# Shaping a minibinder against a tryptophan-rich cyanobacterial protein

A tryptophan lies on a strand at the heart of this site, offering a binder both a broad aromatic ring and a backbone open to hydrogen bonds. It belongs to the target, a TIGR02450 family Trp-rich protein from Cyanophyceae.

Target sequence: MARKQKFPHLVGSKWTACQKIDGWRHFQVVNRKNKGNWVFAEIVAACDPEVRLWINAKLLKDQEIWAAGWQSLQEQELSRV

Starting minibinder, 79 residues: EEEEEEDEEERMLRGMKKYYMRALKKAKRLREALAEAENEEEKEYIRLLLKIYERIAKSQQRQMNAFMEEEEEEEEEED

In silico complex, binder last:
């Protein structure tokens, strides 16, 4: 049986989208829901509460898609390889 | 003031679909750009972005399917 993904401290965590979403890069997880083995995370743009999405929390672990914390554009360029 | 909680599941699904549709749209635009690009460095960058958006779209599709189509084999709601 596959092991469940665990996301300690998911709600409140801050993330930078490596590709802008509706013009925004900085998001914060404001809600979560577990259903079966899936963890769903609601992210909201830091400066625009109307820009909000529910994503598969597993995507946050993908460093090509999301970077931990609110990174500057310069920091993101340096972390690309 | 009390927030509206009507159709919480529909609101969640709508939010999931936003990310999915955005990824599909970006992937489509990237495929078009790839067909027009002639610079190999530019093509490699486009292919990288395309993989990213395709991965997002696939993940979001699975998420929506799991959210909507949980196993229906005569399960009862948990108390």

All structures and binding outcomes here are computed, and none comes from an experiment.

Two binder helices meet the target. On helix 1, M12 and M16 rest against target W54, G15 pairs with its backbone, and Y19 sits among nearby aliphatic side chains. On helix 2, Q60 and Q63 hydrogen-bond to the same target strand. Each design makes swaps in the template, the best sequence so far.

## Design 1: M16F, Y19L, L49H and Q63I

With M16F, Y19L, L49H and Q63I, predicted affinity decreases sharply. In the template, binder M16 lies against target F40 and W54, Y19 fills a hydrophobic patch, L49 grazes target Q19, and Q63 bonds to the backbone of target I55 and N56. The variant has no reliable bound structure, so the loss cannot be traced to any one swap. The template stays.

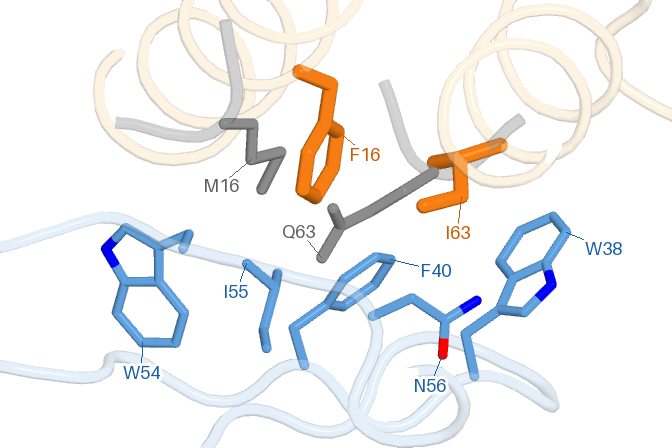
Binder swaps Q63I and M16F are shown near target F40, W54 and N56, with old side chains gray, new ones orange and target residues blue. Each close-up shows one of several predicted models, with close polar atoms joined by dashes; some don't hold up in repeat predictions, and the text doesn't count them.

## Design 2: Y19W, L49K, Y53L and R62K

Together, Y19W, L49K, Y53L and R62K are predicted to diminish binding. Tryptophan enlarges the ring at binder position 19, while the helix 2 swaps alter residues that meet target Q19 and W38. Crowding or lost contact could be responsible, but no dependable complex emerges to distinguish them. None is kept.

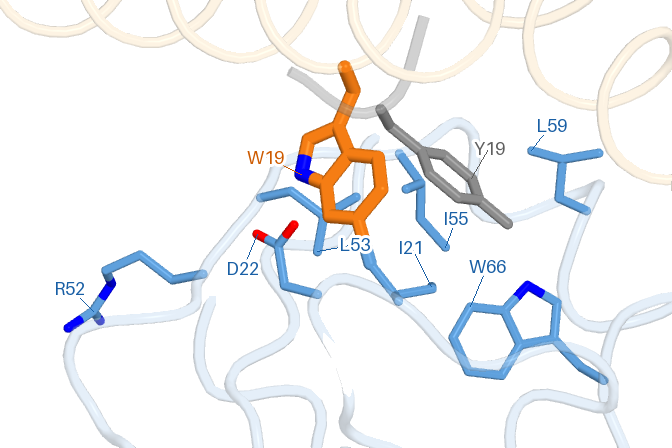
Binder Y19W is shown among target I21, L53, I55, L59 and W66.

## Design 3: I56L

I56L alone is far inferior by the score and is dropped. The isoleucine on helix 2 nestles against target I65, whereas the leucine variant cannot be placed with confidence. Both side chains are hydrophobic and equal in size, which suggests that the position of the branch matters.

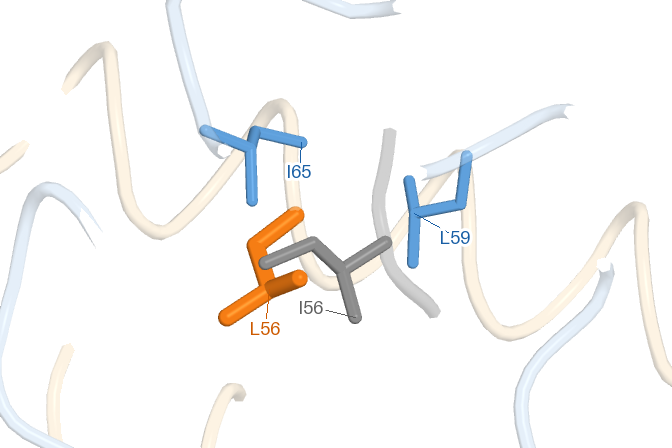
Binder I56L appears beside target L59 and I65.

## Design 4: Q60N

Predicted affinity decreases steeply with Q60N. Binder Q60 hydrogen-bonds to the backbone of target W54 and N56 and leans on target I55. Asparagine keeps the amide but is one methylene shorter, so it may fail to reach the strand, although there is no trustworthy bound model to confirm this. Glutamine stays.

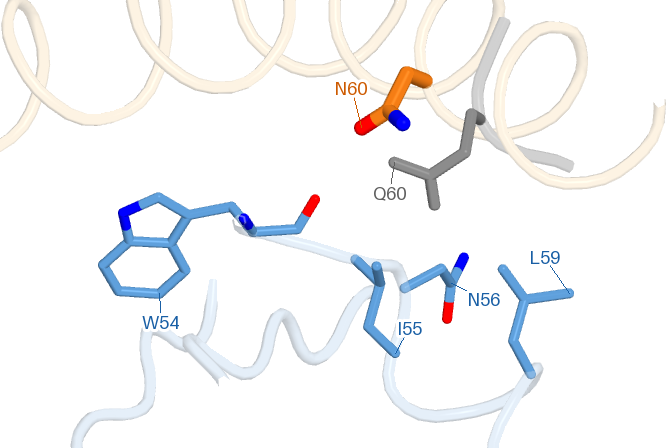
Binder Q60N is drawn with target W54, I55, N56 and L59.

## Design 5: Y53F

Y53F is predicted to boost binding and enters the template. With or without its hydroxyl, this helix 2 ring lies against target Q19. Elsewhere, binder M12 gains contact with target F40, and binder R22 loses a hydrogen bond to the backbone of target K20. The hydroxyl has no evident partner, so removing it may lower the cost of shedding water.

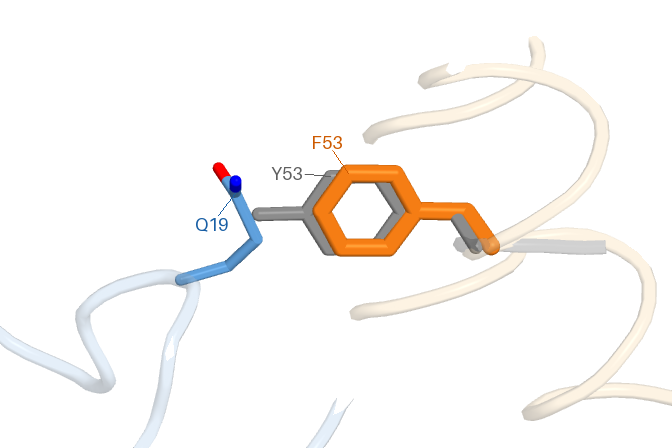
Binder Y53F is shown next to target Q19.

## Design 6: Q63G

With Q63G, predicted affinity increases, and the swap is carried forward. The glutamine on helix 2 contacts target F40, I55 and N56 and bonds to the backbone of the latter two. Glycine only brushes target W38, F40 and N56, but binder I56 now reaches target L59. Removing the side chain may let the helix settle more comfortably, outweighing the lost hydrogen bonds.

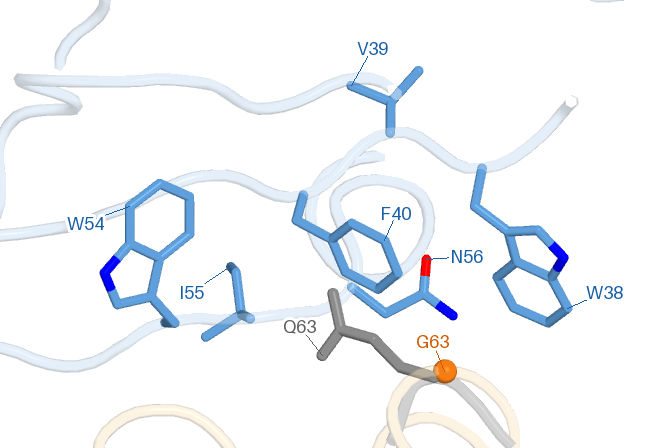
Binder Q63G appears with target W38, F40, I55 and N56.

## Design 7: Y19L

Y19L on its own is inferior by the score. In the template, the tyrosine touches target I21, L53, I55 and L59 and hydrogen-bonds to target W66. Leucine retains only the I55 contact. It probably spans too little of the patch, and it lacks a hydroxyl, so the template keeps tyrosine.

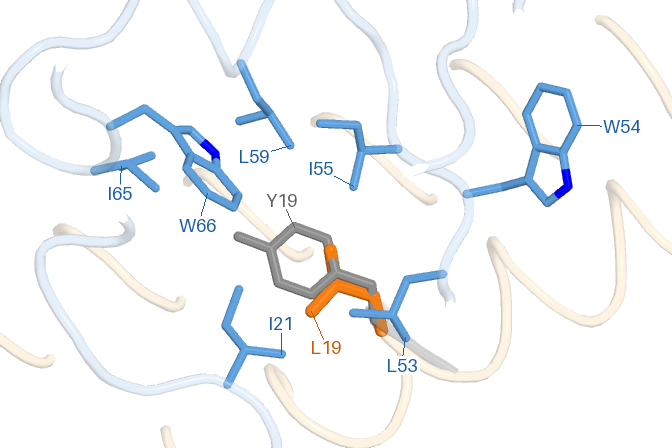
Binder Y19L is drawn among target I21, L53, I55, L59 and W66.

## Design 8: K51R

K51R leaves predicted affinity about the same and is not adopted. Neither lysine nor arginine at this helix 2 position makes lasting contact with the target, and the charge is conserved.

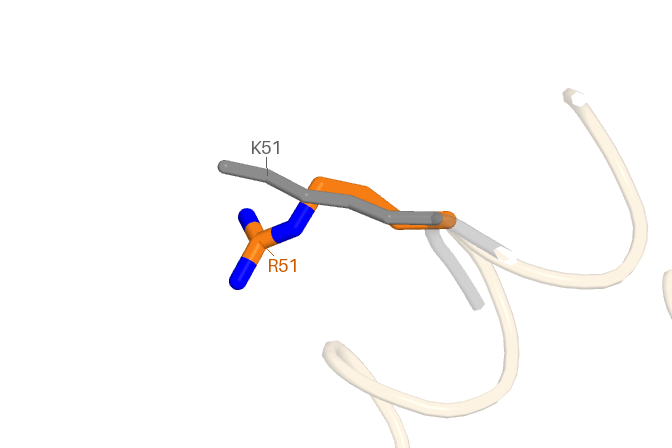
Binder K51R is shown with no target residue close enough to draw.

## Design 9: E8K

The charge reversal E8K scores level with the template, which stays. The glutamate on helix 1 skims target N31, while lysine finds no regular partner. Binder E5 gains a salt bridge to target K33, perhaps too exposed to water to add much.

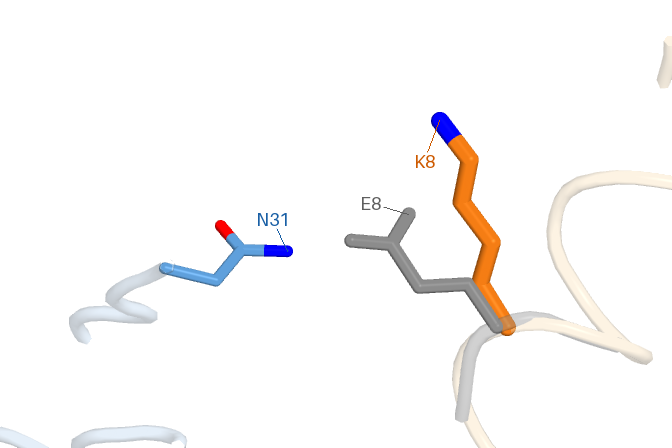
Binder E8K appears near target N31.

## Design 10: R22K

R22K has little effect on predicted binding and is set aside. In this template, the helix 1 arginine forms a salt bridge with target D22. Lysine makes the same bridge, so either cation appears adequate.

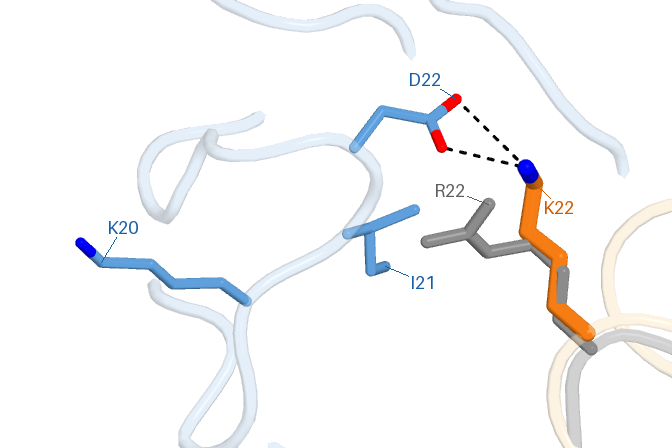
Binder R22K is shown beside target K20, I21 and D22.

## Design 11: Y45F

Predicted affinity holds steady with Y45F. The tyrosine on helix 2 has only a glancing contact with target R80, and phenylalanine has no persistent one. This hydroxyl seems too peripheral to matter, and the template is unchanged.

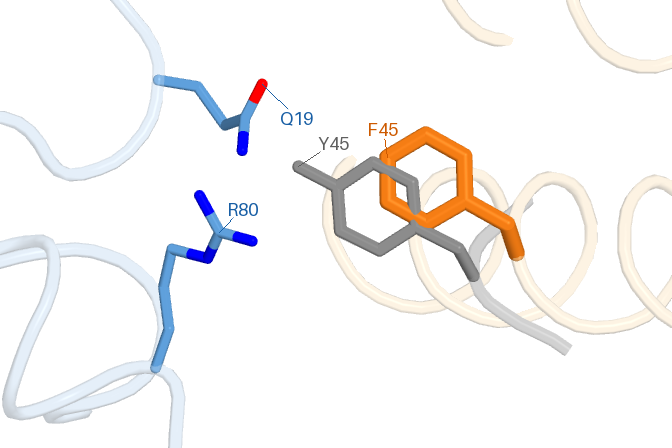
Binder Y45F is drawn with target Q19 and R80.

## Design 12: L48R, K51R, S59G and F67L

The combination of L48R, K51R, S59G and F67L is superior by the score and becomes the template. All four lie on helix 2. Binder L48 grazes target E64 beforehand, and neither new arginine holds a target contact. S59G gives up a side-chain hydrogen bond to target N56 and contact with target L59, but keeps its backbone bond to N56.

Binder F67 rests against target K33, K35 and F40, whereas leucine keeps the F40 contact and bonds through its backbone to K35. Elsewhere, binder M16 gains target N56 and binder I56 loses target L59. Smaller side chains may seat the helix better, but no single swap can take the credit.

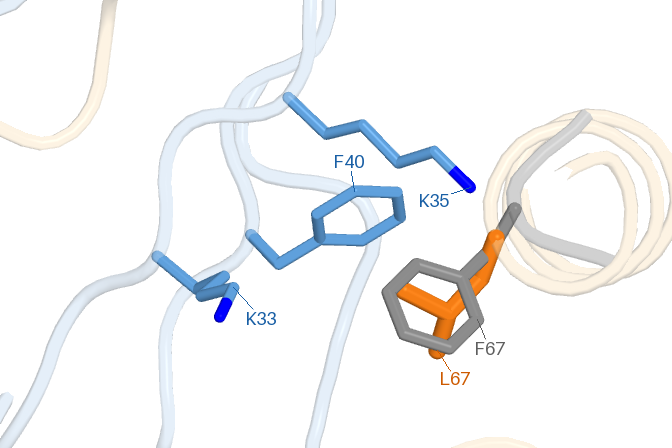
Binder F67L appears beside target K33, K35 and F40.

## Design 13: E54Q

E54Q makes no appreciable difference to predicted affinity and is not kept. Neither the acid nor the amide at this helix 2 position engages the target. A new contact between binder Y45 and target V81 brings no evident benefit.

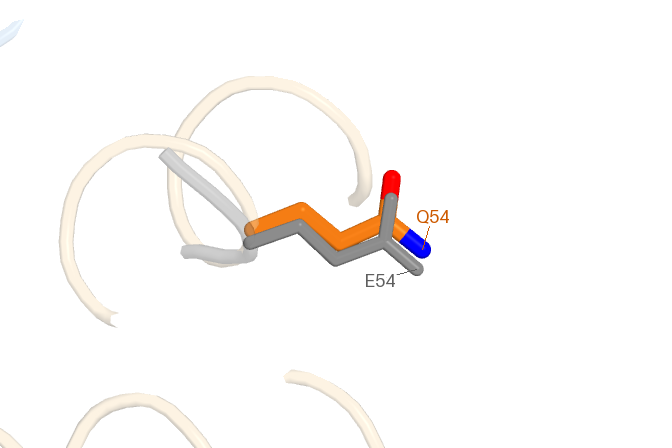
Binder E54Q is shown without target residues, as none is close enough.

## Design 14: Y19L

Made in the updated template, Y19L is predicted to diminish binding and is discarded. Leucine now touches only target I21, losing L53, I55, L59 and the hydrogen bond to W66. Binder R22 also trades its contacts with target K20 and I21 for a salt bridge to target D22. A loss in two backgrounds strengthens the inference that this patch suits tyrosine's reach and polar tip.

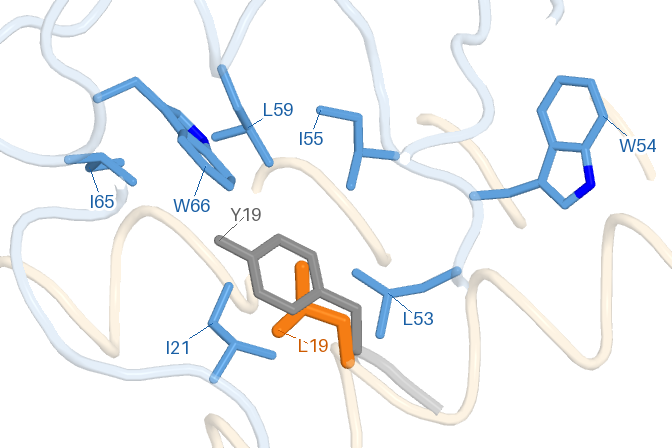
Binder Y19L is shown with target I21, L53, I55, L59 and W66.

## Design 15: L49A

L49A is on a par with the template by the score. The leucine on helix 2 brushes target Q19, and alanine just reaches target V81. Neither appears to contribute much, and leucine remains.

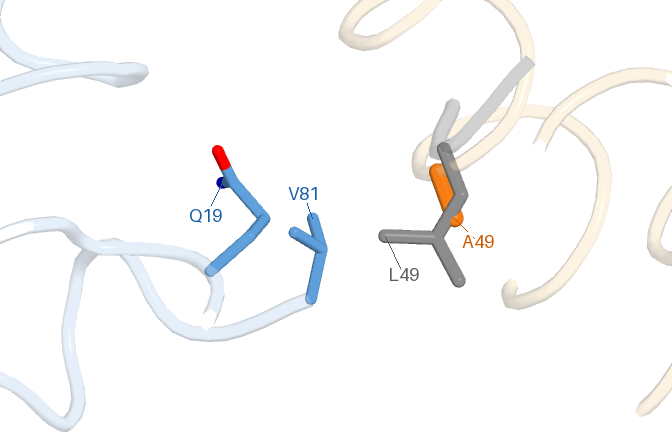
Binder L49A is drawn near target Q19 and V81.

## Design 16: A66K

With A66K, predicted binding is essentially unchanged, so alanine stays. Both residues lie against target W38 from helix 2, lysine presumably using its hydrocarbon stem. The backbone hydrogen bond to target K35 disappears, while binder E70 gains a close contact with that residue.

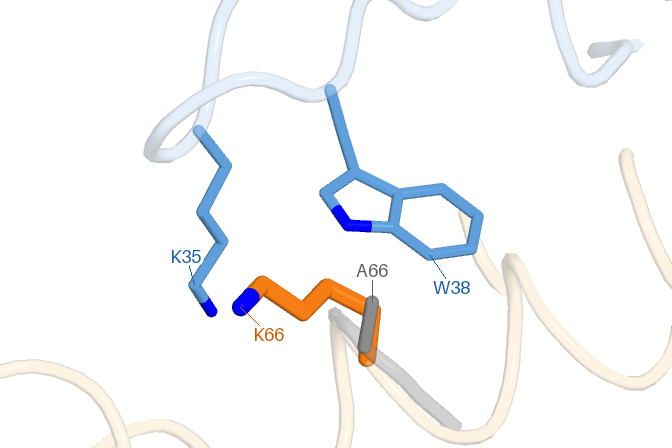
Binder A66K appears next to target K35 and W38.

## Design 17: R55K

R55K neither raises nor lowers predicted affinity appreciably. Both side chains reach from helix 2 to form salt bridges with target D62 and E64, suggesting that this acidic loop responds to charge more than shape. The template retains arginine.

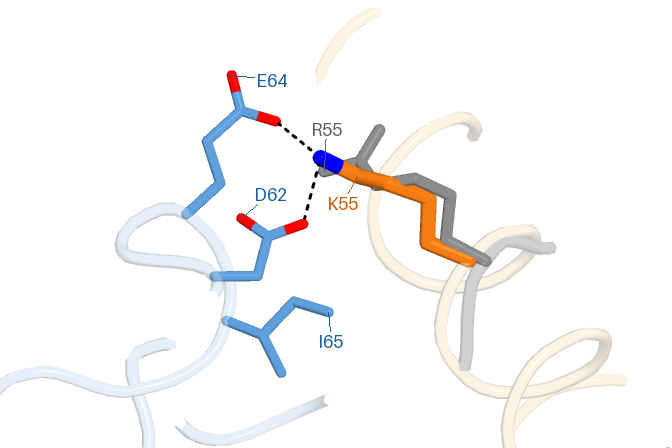
Binder R55K is shown with target D62, E64 and I65.

## Design 18: E70Q

Predicted affinity stays about level after E70Q, which is not adopted. The glutamate, in the loop after helix 2, forms a salt bridge with target K35, and neutral glutamine loses it. Competition from water may make this pair worth little.

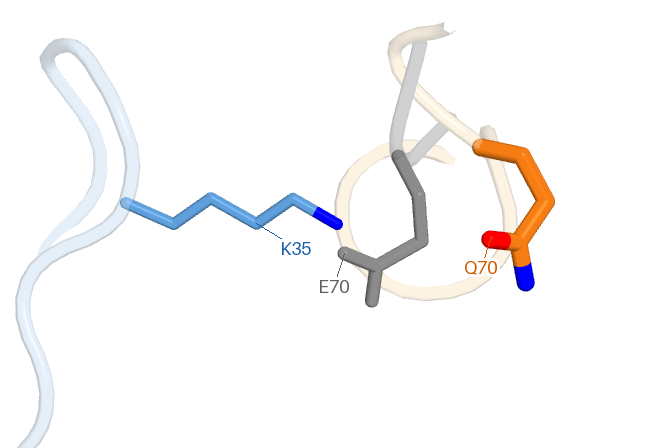
Binder E70Q is drawn beside target K35.

## Design 19: R22M

R22M roughly matches the template by the score and does not replace it. Methionine preserves arginine's contact with target I21 but loses its hydrogen bond to the backbone of target K20. Binder Y19 also comes to rest against target W66. These changes may offset each other, and a charge at binder position 22 seems optional.

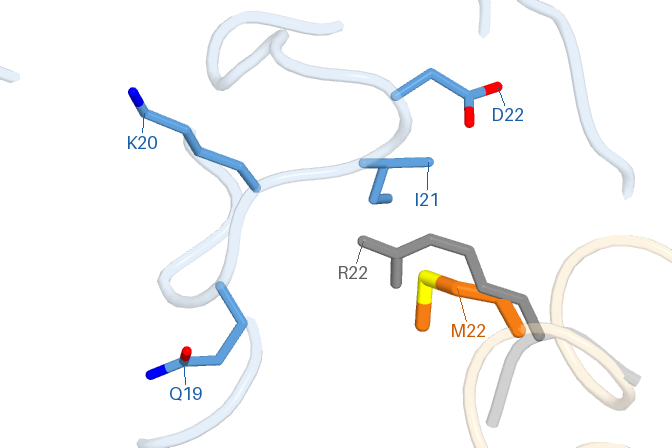
Binder R22M appears with target Q19, K20, I21 and D22.

## The resulting binder

Design 12 is the best overall, carrying L48R, K51R, Y53F, S59G, Q63G and F67L. It is far superior to the starting sequence by the score, and its interface is predicted with confidence.

Final sequence: EEEEEEDEEERMLRGMKKYYMRALKKAKRLREALAEAENEEEKEYIRRLLRIFERIAKGQQRGMNALMEEEEEEEEEED

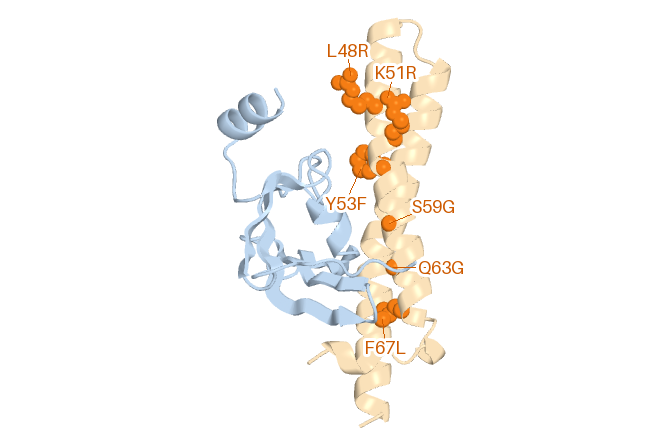
The whole final complex shows the target in pale blue and the binder in pale orange, with side chains that differ from the start as orange spheres.

## What this target wants from a binder

The predictions favor two helices fitted closely around the target strand bearing W54. On helix 1, binder M12 and M16 cover target F40 and W54, and G15 bonds to the strand, though none of these is tested alone. Tyrosine is favored at binder position 19, where it spans the aliphatic patch and reaches target W66.

On helix 2, the predictions favor isoleucine at 56 against target I65, glutamine at 60 for bonds to the target backbone, phenylalanine at 53 and glycine at 63. Binder G59 and L67 are supported only as part of a group. Either arginine or lysine at 55 suits the target's acidic loop.

The swaps to avoid are those that shorten or reshape the central anchors: Y19L, I56L and Q60N all lower predicted affinity, however conservative some look. Adjusting charges and glancing contacts around the rim changes it little.